Interviewer: The target is a bacterial YokE-like PH domain-containing protein: MKTLEAIQAEIKALGDVDLFGTKKEVNCLPEIMKDSEHILYLTSGLMDGTTWLIVCTEERIILLDKGMFFGMKQTEMSLDKINSISYNKGLLLGSIEIWHGGARMIIENCTKESVKPFVDAVNNAIENRKTRSSEANVQKAVQNGSSTIDIADQLERLISMVEKGFLSQEEFETQKQKLLNS

The starting design is a 72-residue minibinder: MDVFKLIKEVKVLARQAYVVRKADKELFKTLKAQLKKKLDELEVIRKQRKANGEEDLEEIEDAEQQGKDVDQ

This is the structural model for those sequences.
Amino acid sequence: MKTLEAIQAEIKALGDVDLFGTKKEVNCLPEIMKDSEHILYLTSGLMDGTTWLIVCTEERIILLDKGMFFGMKQTEMSLDKINSISYNKGLLLGSIEIWHGGARMIIENCTKESVKPFVDAVNNAIENRKTRSSEANVQKAVQNGSSTIDIADQLERLISMVEKGFLSQEEFETQKQKLLNS
Amino acid sequence: MDVFKLIKEVKVLARQAYVVRKADKELFKTLKAQLKKKLDELEVIRKQRKANGEEDLEEIEDAEQQGKDVDQ
Repeated sequence: MKTLEAIQAEIKALGDVDLFGTKKEVNCLPEIMKDSEHILYLTSGLMDGTTWLIVCTEERIILLDKGMFFGMKQTEMSLDKINSISYNKGLLLGSIEIWHGGARMIIENCTKESVKPFVDAVNNAIENRKTRSSEANVQKAVQNGSSTIDIADQLERLISMVEKGFLSQEEFETQKQKLLNS
Repeated sequence: MDVFKLIKEVKVLARQAYVVRKADKELFKTLKAQLKKKLDELEVIRKQRKANGEEDLEEIEDAEQQGKDVDQ
């Protein structure tokens, strides 16, 4: 179980993040997060008329509201079940929209500064999960394909993995450079 | 007056004021004025509850703190 001190250190490392009105929810994260989970980004927003803490980890999005009537309200969305995530920057306010499992969730009244980093963190986490599985498959396929597989064939496999959503463009460039330099 | 509705209104106003505080100074002042009005209403209710021997609501303290956190 993570300590509150570890959680606070992770948050501090993210810089100036919006935790307005969600200090009580942050204090609950040690009991909720796994020892192996890290806060990739977090912010706050308005949902159902109250302010929620919204946390992105390597595995899920955690949403917390420590309300008066029901104690802590906790909802989570596995990254594997997110259909899409997007943000909007209005003139004054930001918002985040998440489609998961066929349902839509809208988080409103976010700071404009936080919505892009949050959505980027979620998309990167999704791609990192796909990349870890795809890198293992690519590394295995390269080794199993024998020493006679030329670089062009290996690049086509990497391109296919990008097209299928197993690699991000940044991850593709990393693997491409390793292949070309080896 | 439903104290829980008022608590929610205070928290929403505080959030809205906080979010716009750098982008629109005139709107921020307007929202802070509305927030102060709601906080004054909440204070009246808090005093009435104390005079009637009713329990303190942690949620009133939370709402009042959020109102303070918007303003220095």

Where do they meet?

Designer: The binder's first and third helices face a site that mixes hydrophobic target residues, including F20, M68 and L93, with charged ones such as D18 and K24. All structures and binding effects here are computed, not measured.

Interviewer: Binder V70, in helix 3, rests on target F20. How does V70D rank against its parent, the best design so far?

Designer: Level in predicted binding, so the parent stays. Aspartate finds no stable partner, which suggests the valine's contact contributes little.

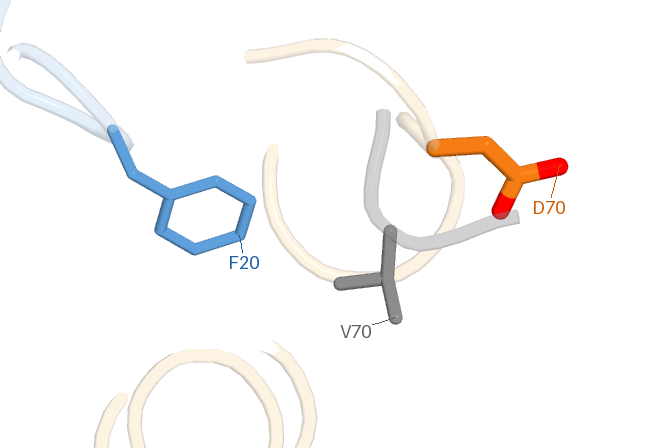
V70D beside target F20, with the old side chain gray, the new one orange and target residues blue. In every panel, a dashed line is a polar contact in that particular model; only those that persist from model to model count as bonds in the text.

Interviewer: Binder Y18, in helix 1, also meets target F20. Is Y18V harmful or helpful?

Designer: Harmful, by prediction. Valine still reaches F20, but binder V70 no longer does. A small branched side chain may be a poor substitute for a broad ring.

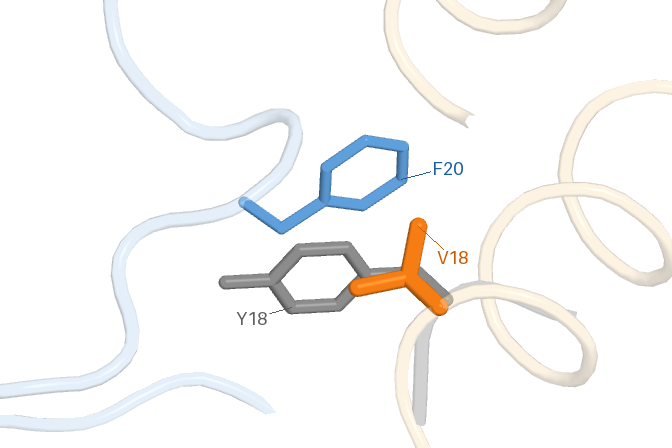
Y18V near target F20, with the old binder laid onto the new pose.

Interviewer: Binder Q16, in helix 1, grazes target N109. If built, would Q16F beat the parent?

Designer: Most likely, the predictions say, and it becomes the parent. The ring lies against target L93, R157 and M161, while binder E9 and L13 reach target F166. It probably fills a largely hydrophobic space that glutamine leaves unused.

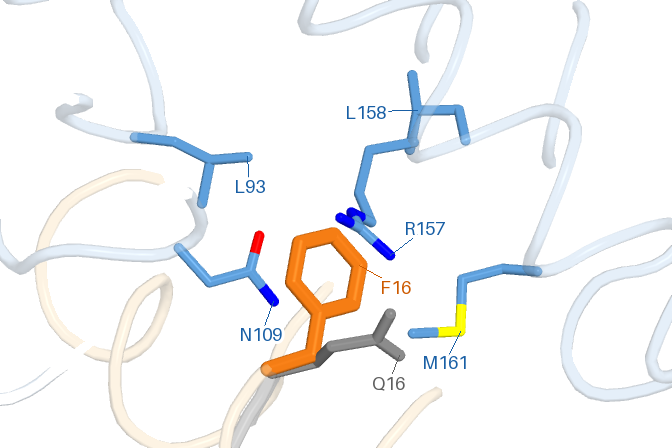
Q16F among target L93, N109, R157 and M161, with the old binder laid onto the new pose.

Interviewer: Binder Y18 now touches target F20 and T111. Does binding drop with Y18L?

Designer: Yes, predicted binding drops sharply. The mutant has no reliable placement on the target, so there are no contacts to explain why.

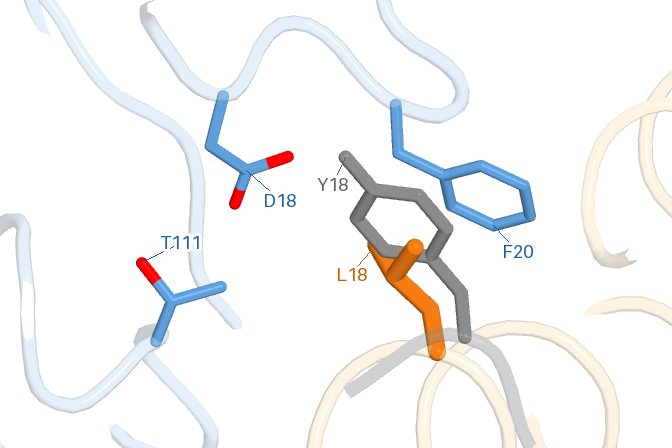
Y18L with target D18, F20 and T111.

Interviewer: Binder E9 touches target F166, V12 skims G49, M161 and K164, and E59 meets M68. Are E9W, V12S and E59M together a gain, a loss or neutral?

Designer: A predicted loss. W9 and S12 hydrogen-bond to the target backbone at K164 and G49, and M59 keeps M68. However, binder F4 leaves target F69, and A23 leaves L92. Those losses may outweigh the new bonds, but no single mutation can be blamed.

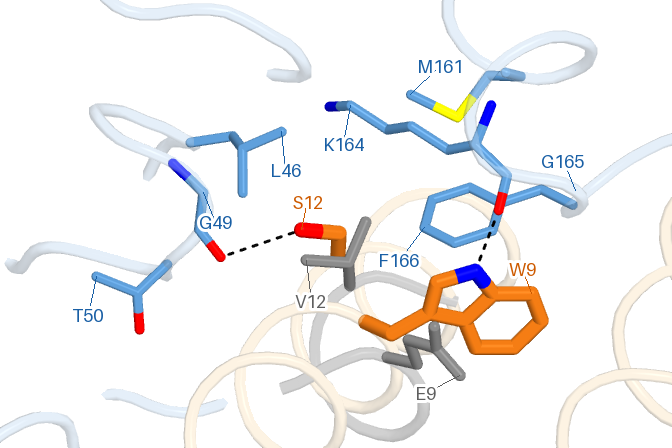
V12S and E9W near target L46, G49, K164 and F166.

Interviewer: Binder E58, in helix 3, has no consistent partner in this parent. Where does E58D rank?

Designer: Level with the parent, as computed, and it isn't kept. The shorter acid only brushes target K24, so it seems to change little.

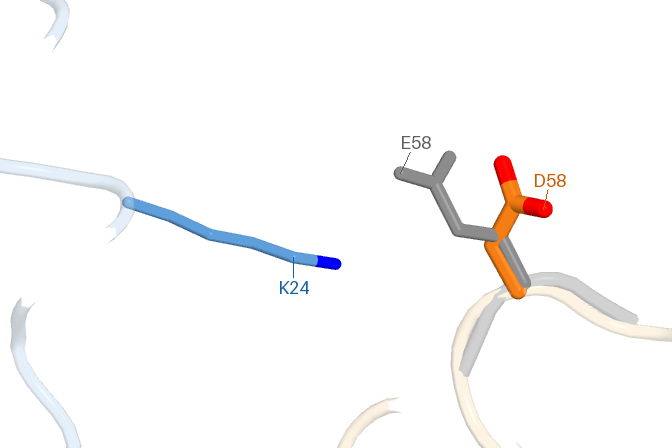
E58D beside target K24.

Interviewer: Binder R15, in helix 1, forms a salt bridge with target D18, hydrogen-bonds to the backbone of F20, S44 and N109, and leans on S44 and T51. Does R15M help or harm?

Designer: It is predicted to harm greatly. Methionine lies against target S44, G45 and N109, but the bridge and hydrogen bonds vanish. Packing alone apparently cannot replace them.

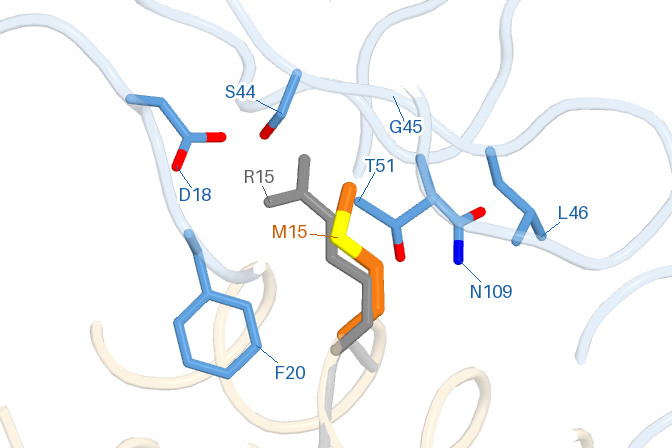
R15M among target D18, F20, S44, G45 and N109.

Interviewer: In binder helix 2, L31 grazes target L167 and Q48 has no steady partner, while E59 in helix 3 meets target M68. Would a mutant with L31K, Q48E and E59I beat the parent?

Designer: It is expected to, and all three carry forward. K31 forms a salt bridge with target E171 and hydrogen-bonds to the F166 backbone. E48 stays free, I59 keeps M68, and binder F16 adds target F166 and L167. Lysine's bonds are a plausible cause, though this mutant doesn't isolate them.

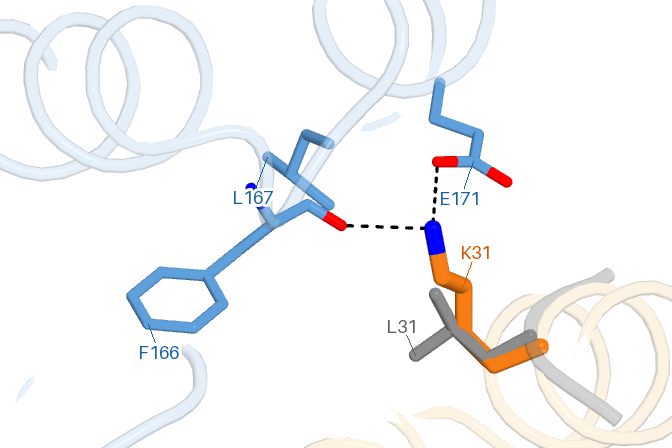
L31K with target F166, L167 and E171.

Interviewer: Binder A14 and Q66 touch target F20, and L27 lies against L92, L167 and E171. Does binding fall with A14G, L27F and Q66M?

Designer: Yes, steeply in the prediction. G14 scarcely reaches F20, M66 keeps it, and F27 trades E171 for Q175. Binder T30 also loses E171. Glycine may loosen helix 1, or the ring may displace helix 2, but the effects can't be separated.

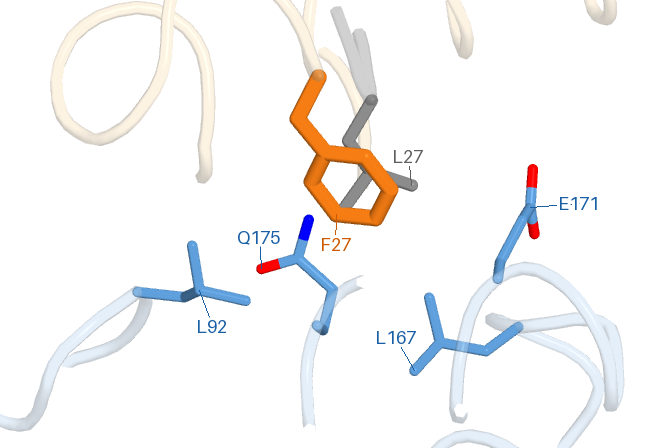
L27F among target L92, L167, E171 and Q175.

Interviewer: Back to binder V70 on target F20. Is V70I a gain, a loss or neutral?

Designer: Neutral, as modelled, so valine stays. Isoleucine keeps F20 and binder Q66 picks up target G21, but the extra carbon seems to offer little.

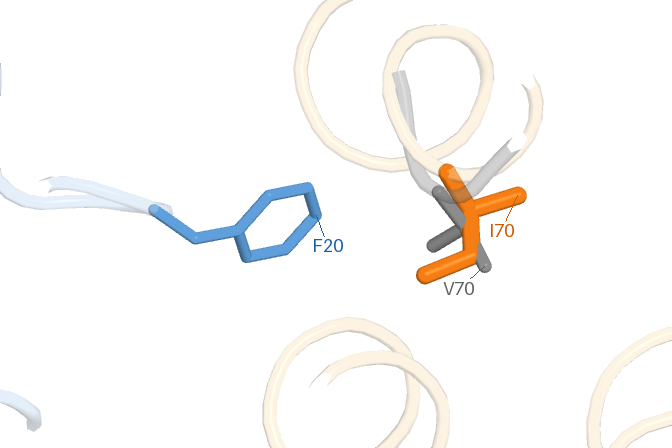
V70I beside target F20.

Interviewer: Binder Y18 touches target F20, K31 bonds to F166 and E171, and E64 has no regular contact. How do Y18F, K31L and E64Y rank together?

Designer: Below the parent in predicted binding. F18 touches target F20 and T111, Y64 finds no partner, and L31 merely skims M161 and L167. Losing lysine's bonds is a likely cost, though the other mutations could contribute.

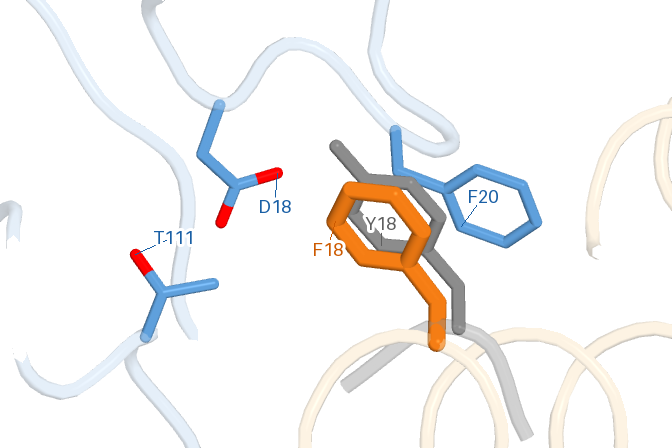
Y18F with target D18, F20 and T111.

Interviewer: Binder V19, in helix 1, sits against target L93, N109 and T111. Is V19A harmful or helpful?

Designer: Helpful, by prediction, and this is the new parent. Alanine touches that patch only lightly, while binder V20 gains target L93. The smaller side chain may let the helix settle more comfortably.

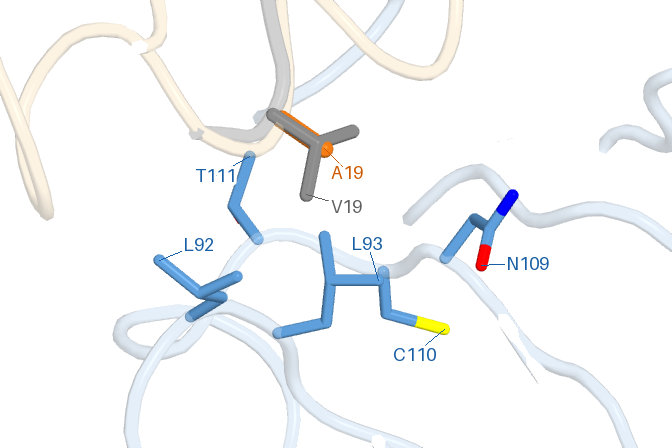
V19A among target L92, L93, N109, C110 and T111.

Interviewer: Binder K31 still holds target E171 and the F166 backbone. Would K31V outdo the parent?

Designer: Probably not; it is predicted to fall short. Valine just brushes target L167, both bonds go, and binder F16 loses F166 and L167. This single mutation supports a role for lysine itself.

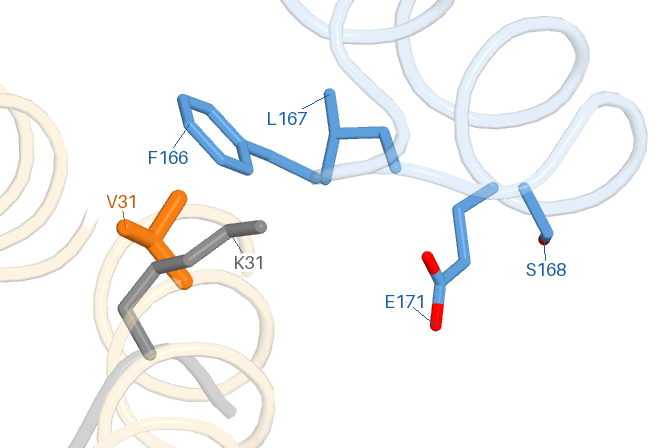
K31V near target F166, L167 and E171.

Interviewer: Binder R15 pairs with target D18 and bonds to the F20 and N109 backbone. Does binding drop with R15K?

Designer: Yes, the computed drop is large, and no dependable pose emerges. Charge alone seems insufficient, perhaps because arginine's flat, branched tip can span partners that lysine's single amine cannot.

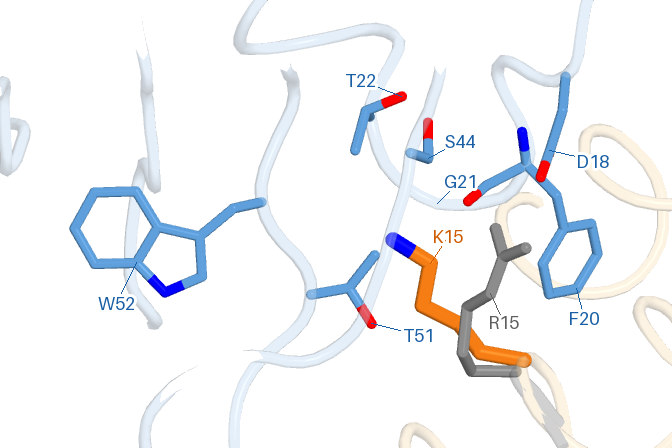
R15K near target D18, F20, S44 and T51, with the mutant laid onto the earlier design's pose.

Interviewer: K31E replaces the binder lysine bonded to target E171 and F166. Gain, loss or neutral?

Designer: A large predicted loss. Glutamate makes no lasting contact, and binder F16 loses F166. Repulsion from E171 could explain why an acid fares worse here than valine.

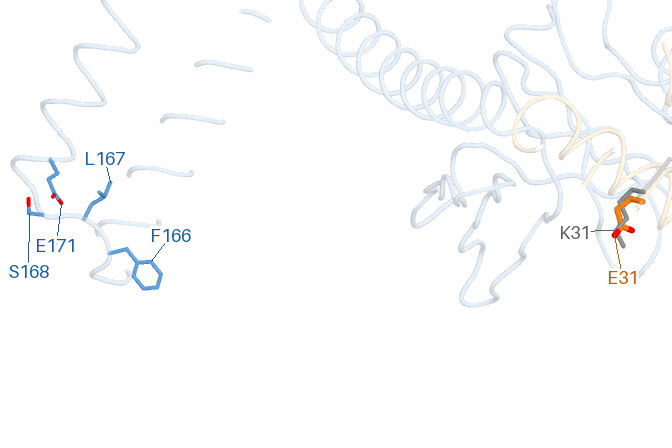
K31E near target F166, L167 and E171.

Interviewer: Binder V12 touches target F166, F16 nestles among L93, M161, F166 and L167, and D62 pairs with K24. Where does a mutant with V12N, F16Y and D62Q rank?

Designer: Below the parent, as computed. N12 adds a hydrogen bond to the target G49 backbone, but Y16 loses L167, and Q62 touches K24 without a salt bridge. The lost charge or a hydroxyl in greasy surroundings might be responsible, but neither is isolated.

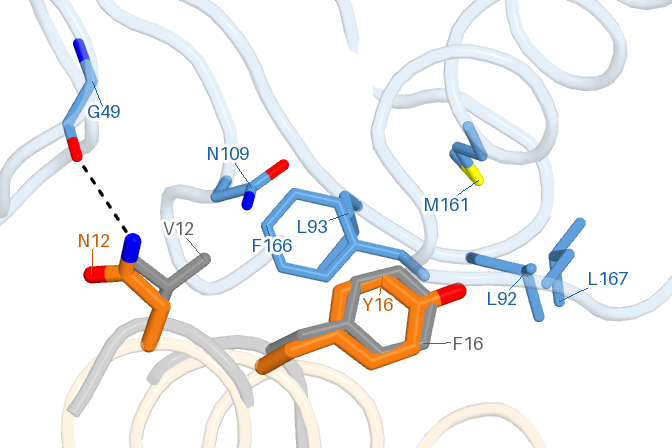
F16Y and V12N among target G49, L93, M161, F166 and L167.

Interviewer: Binder R15 bonds to target D18 and nearby backbone, F16 occupies its hydrophobic patch, and A19 skims the loops around L93 and N109. Do R15T, F16L and A19F together help or harm?

Designer: They harm predicted binding severely. T15 touches target F20 and hydrogen-bonds to T51 but loses D18. L16 retains only F166, while F19 presses against S44, L93 and N109 through T111. Losing arginine could suffice, given the single mutants there, though all three may matter.

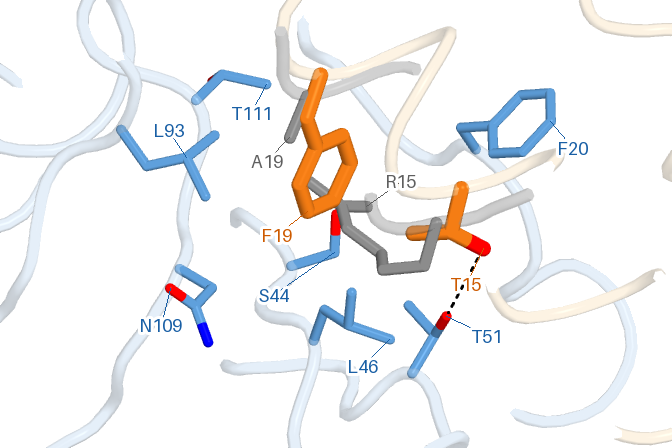
R15T and A19F among target F20, S44, T51, L93 and N109.

Interviewer: Binder V70 still rests on target F20. Would V70P beat the parent?

Designer: Probably not; weaker binding is predicted. Proline loses F20, and binder D62 shifts from target K24 to F20, G21 and K23. Since aspartate at position 70 loses F20 without penalty, distortion of the helix is the likelier cause.

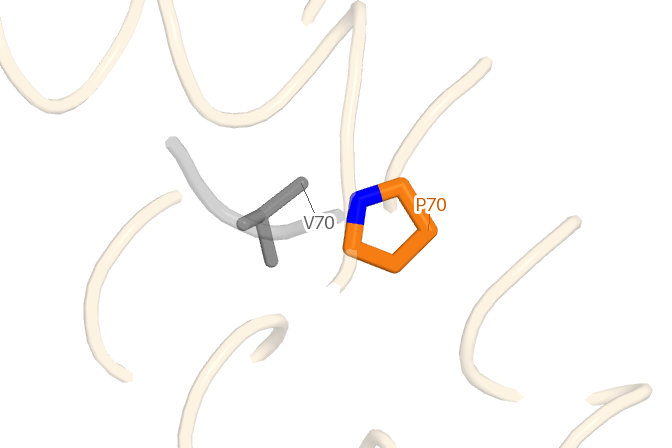
V70P with the old binder laid onto the new pose and no target residue close enough to draw.

Interviewer: Which design comes out best overall?

Designer: The one carrying Q16F, V19A, L31K, Q48E and E59I. Its interface is confidently modelled, and its predicted binding is far better than the starting design's: MDVFKLIKEVKVLARFAYAVRKADKELFKTKKAQLKKKLDELEVIRKERKANGEEDLEIIEDAEQQGKDVDQ

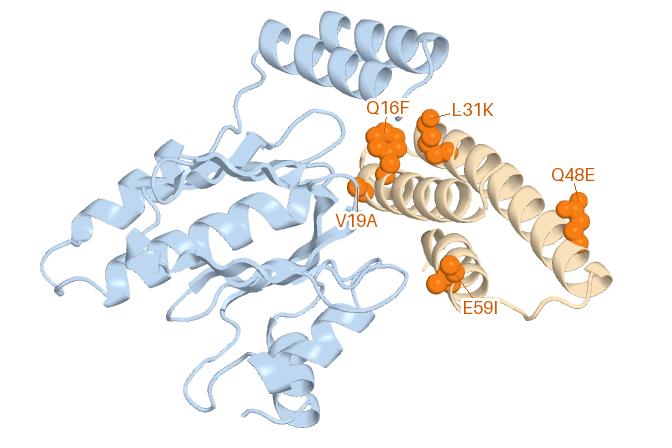
The final complex, with the target pale blue, the binder pale orange and side chains that differ from the start as orange spheres.

Interviewer: What does this target want from a binder?

Designer: The predictions favor arginine at binder position 15, reaching target D18 and nearby backbone, and lysine at 31, reaching E171 and the F166 backbone. They favor phenylalanine at 16 against target L93, M161, F166 and L167, tyrosine at 18 against F20, and a small alanine at 19.

They disfavor replacing binder R15, even with lysine, putting valine or leucine at 18, and placing a hydrophobic or especially an acidic residue at 31. Helix 3 looks more forgiving: position 58 accepts either acid, and 70 accepts aspartate or isoleucine, but proline there is best avoided.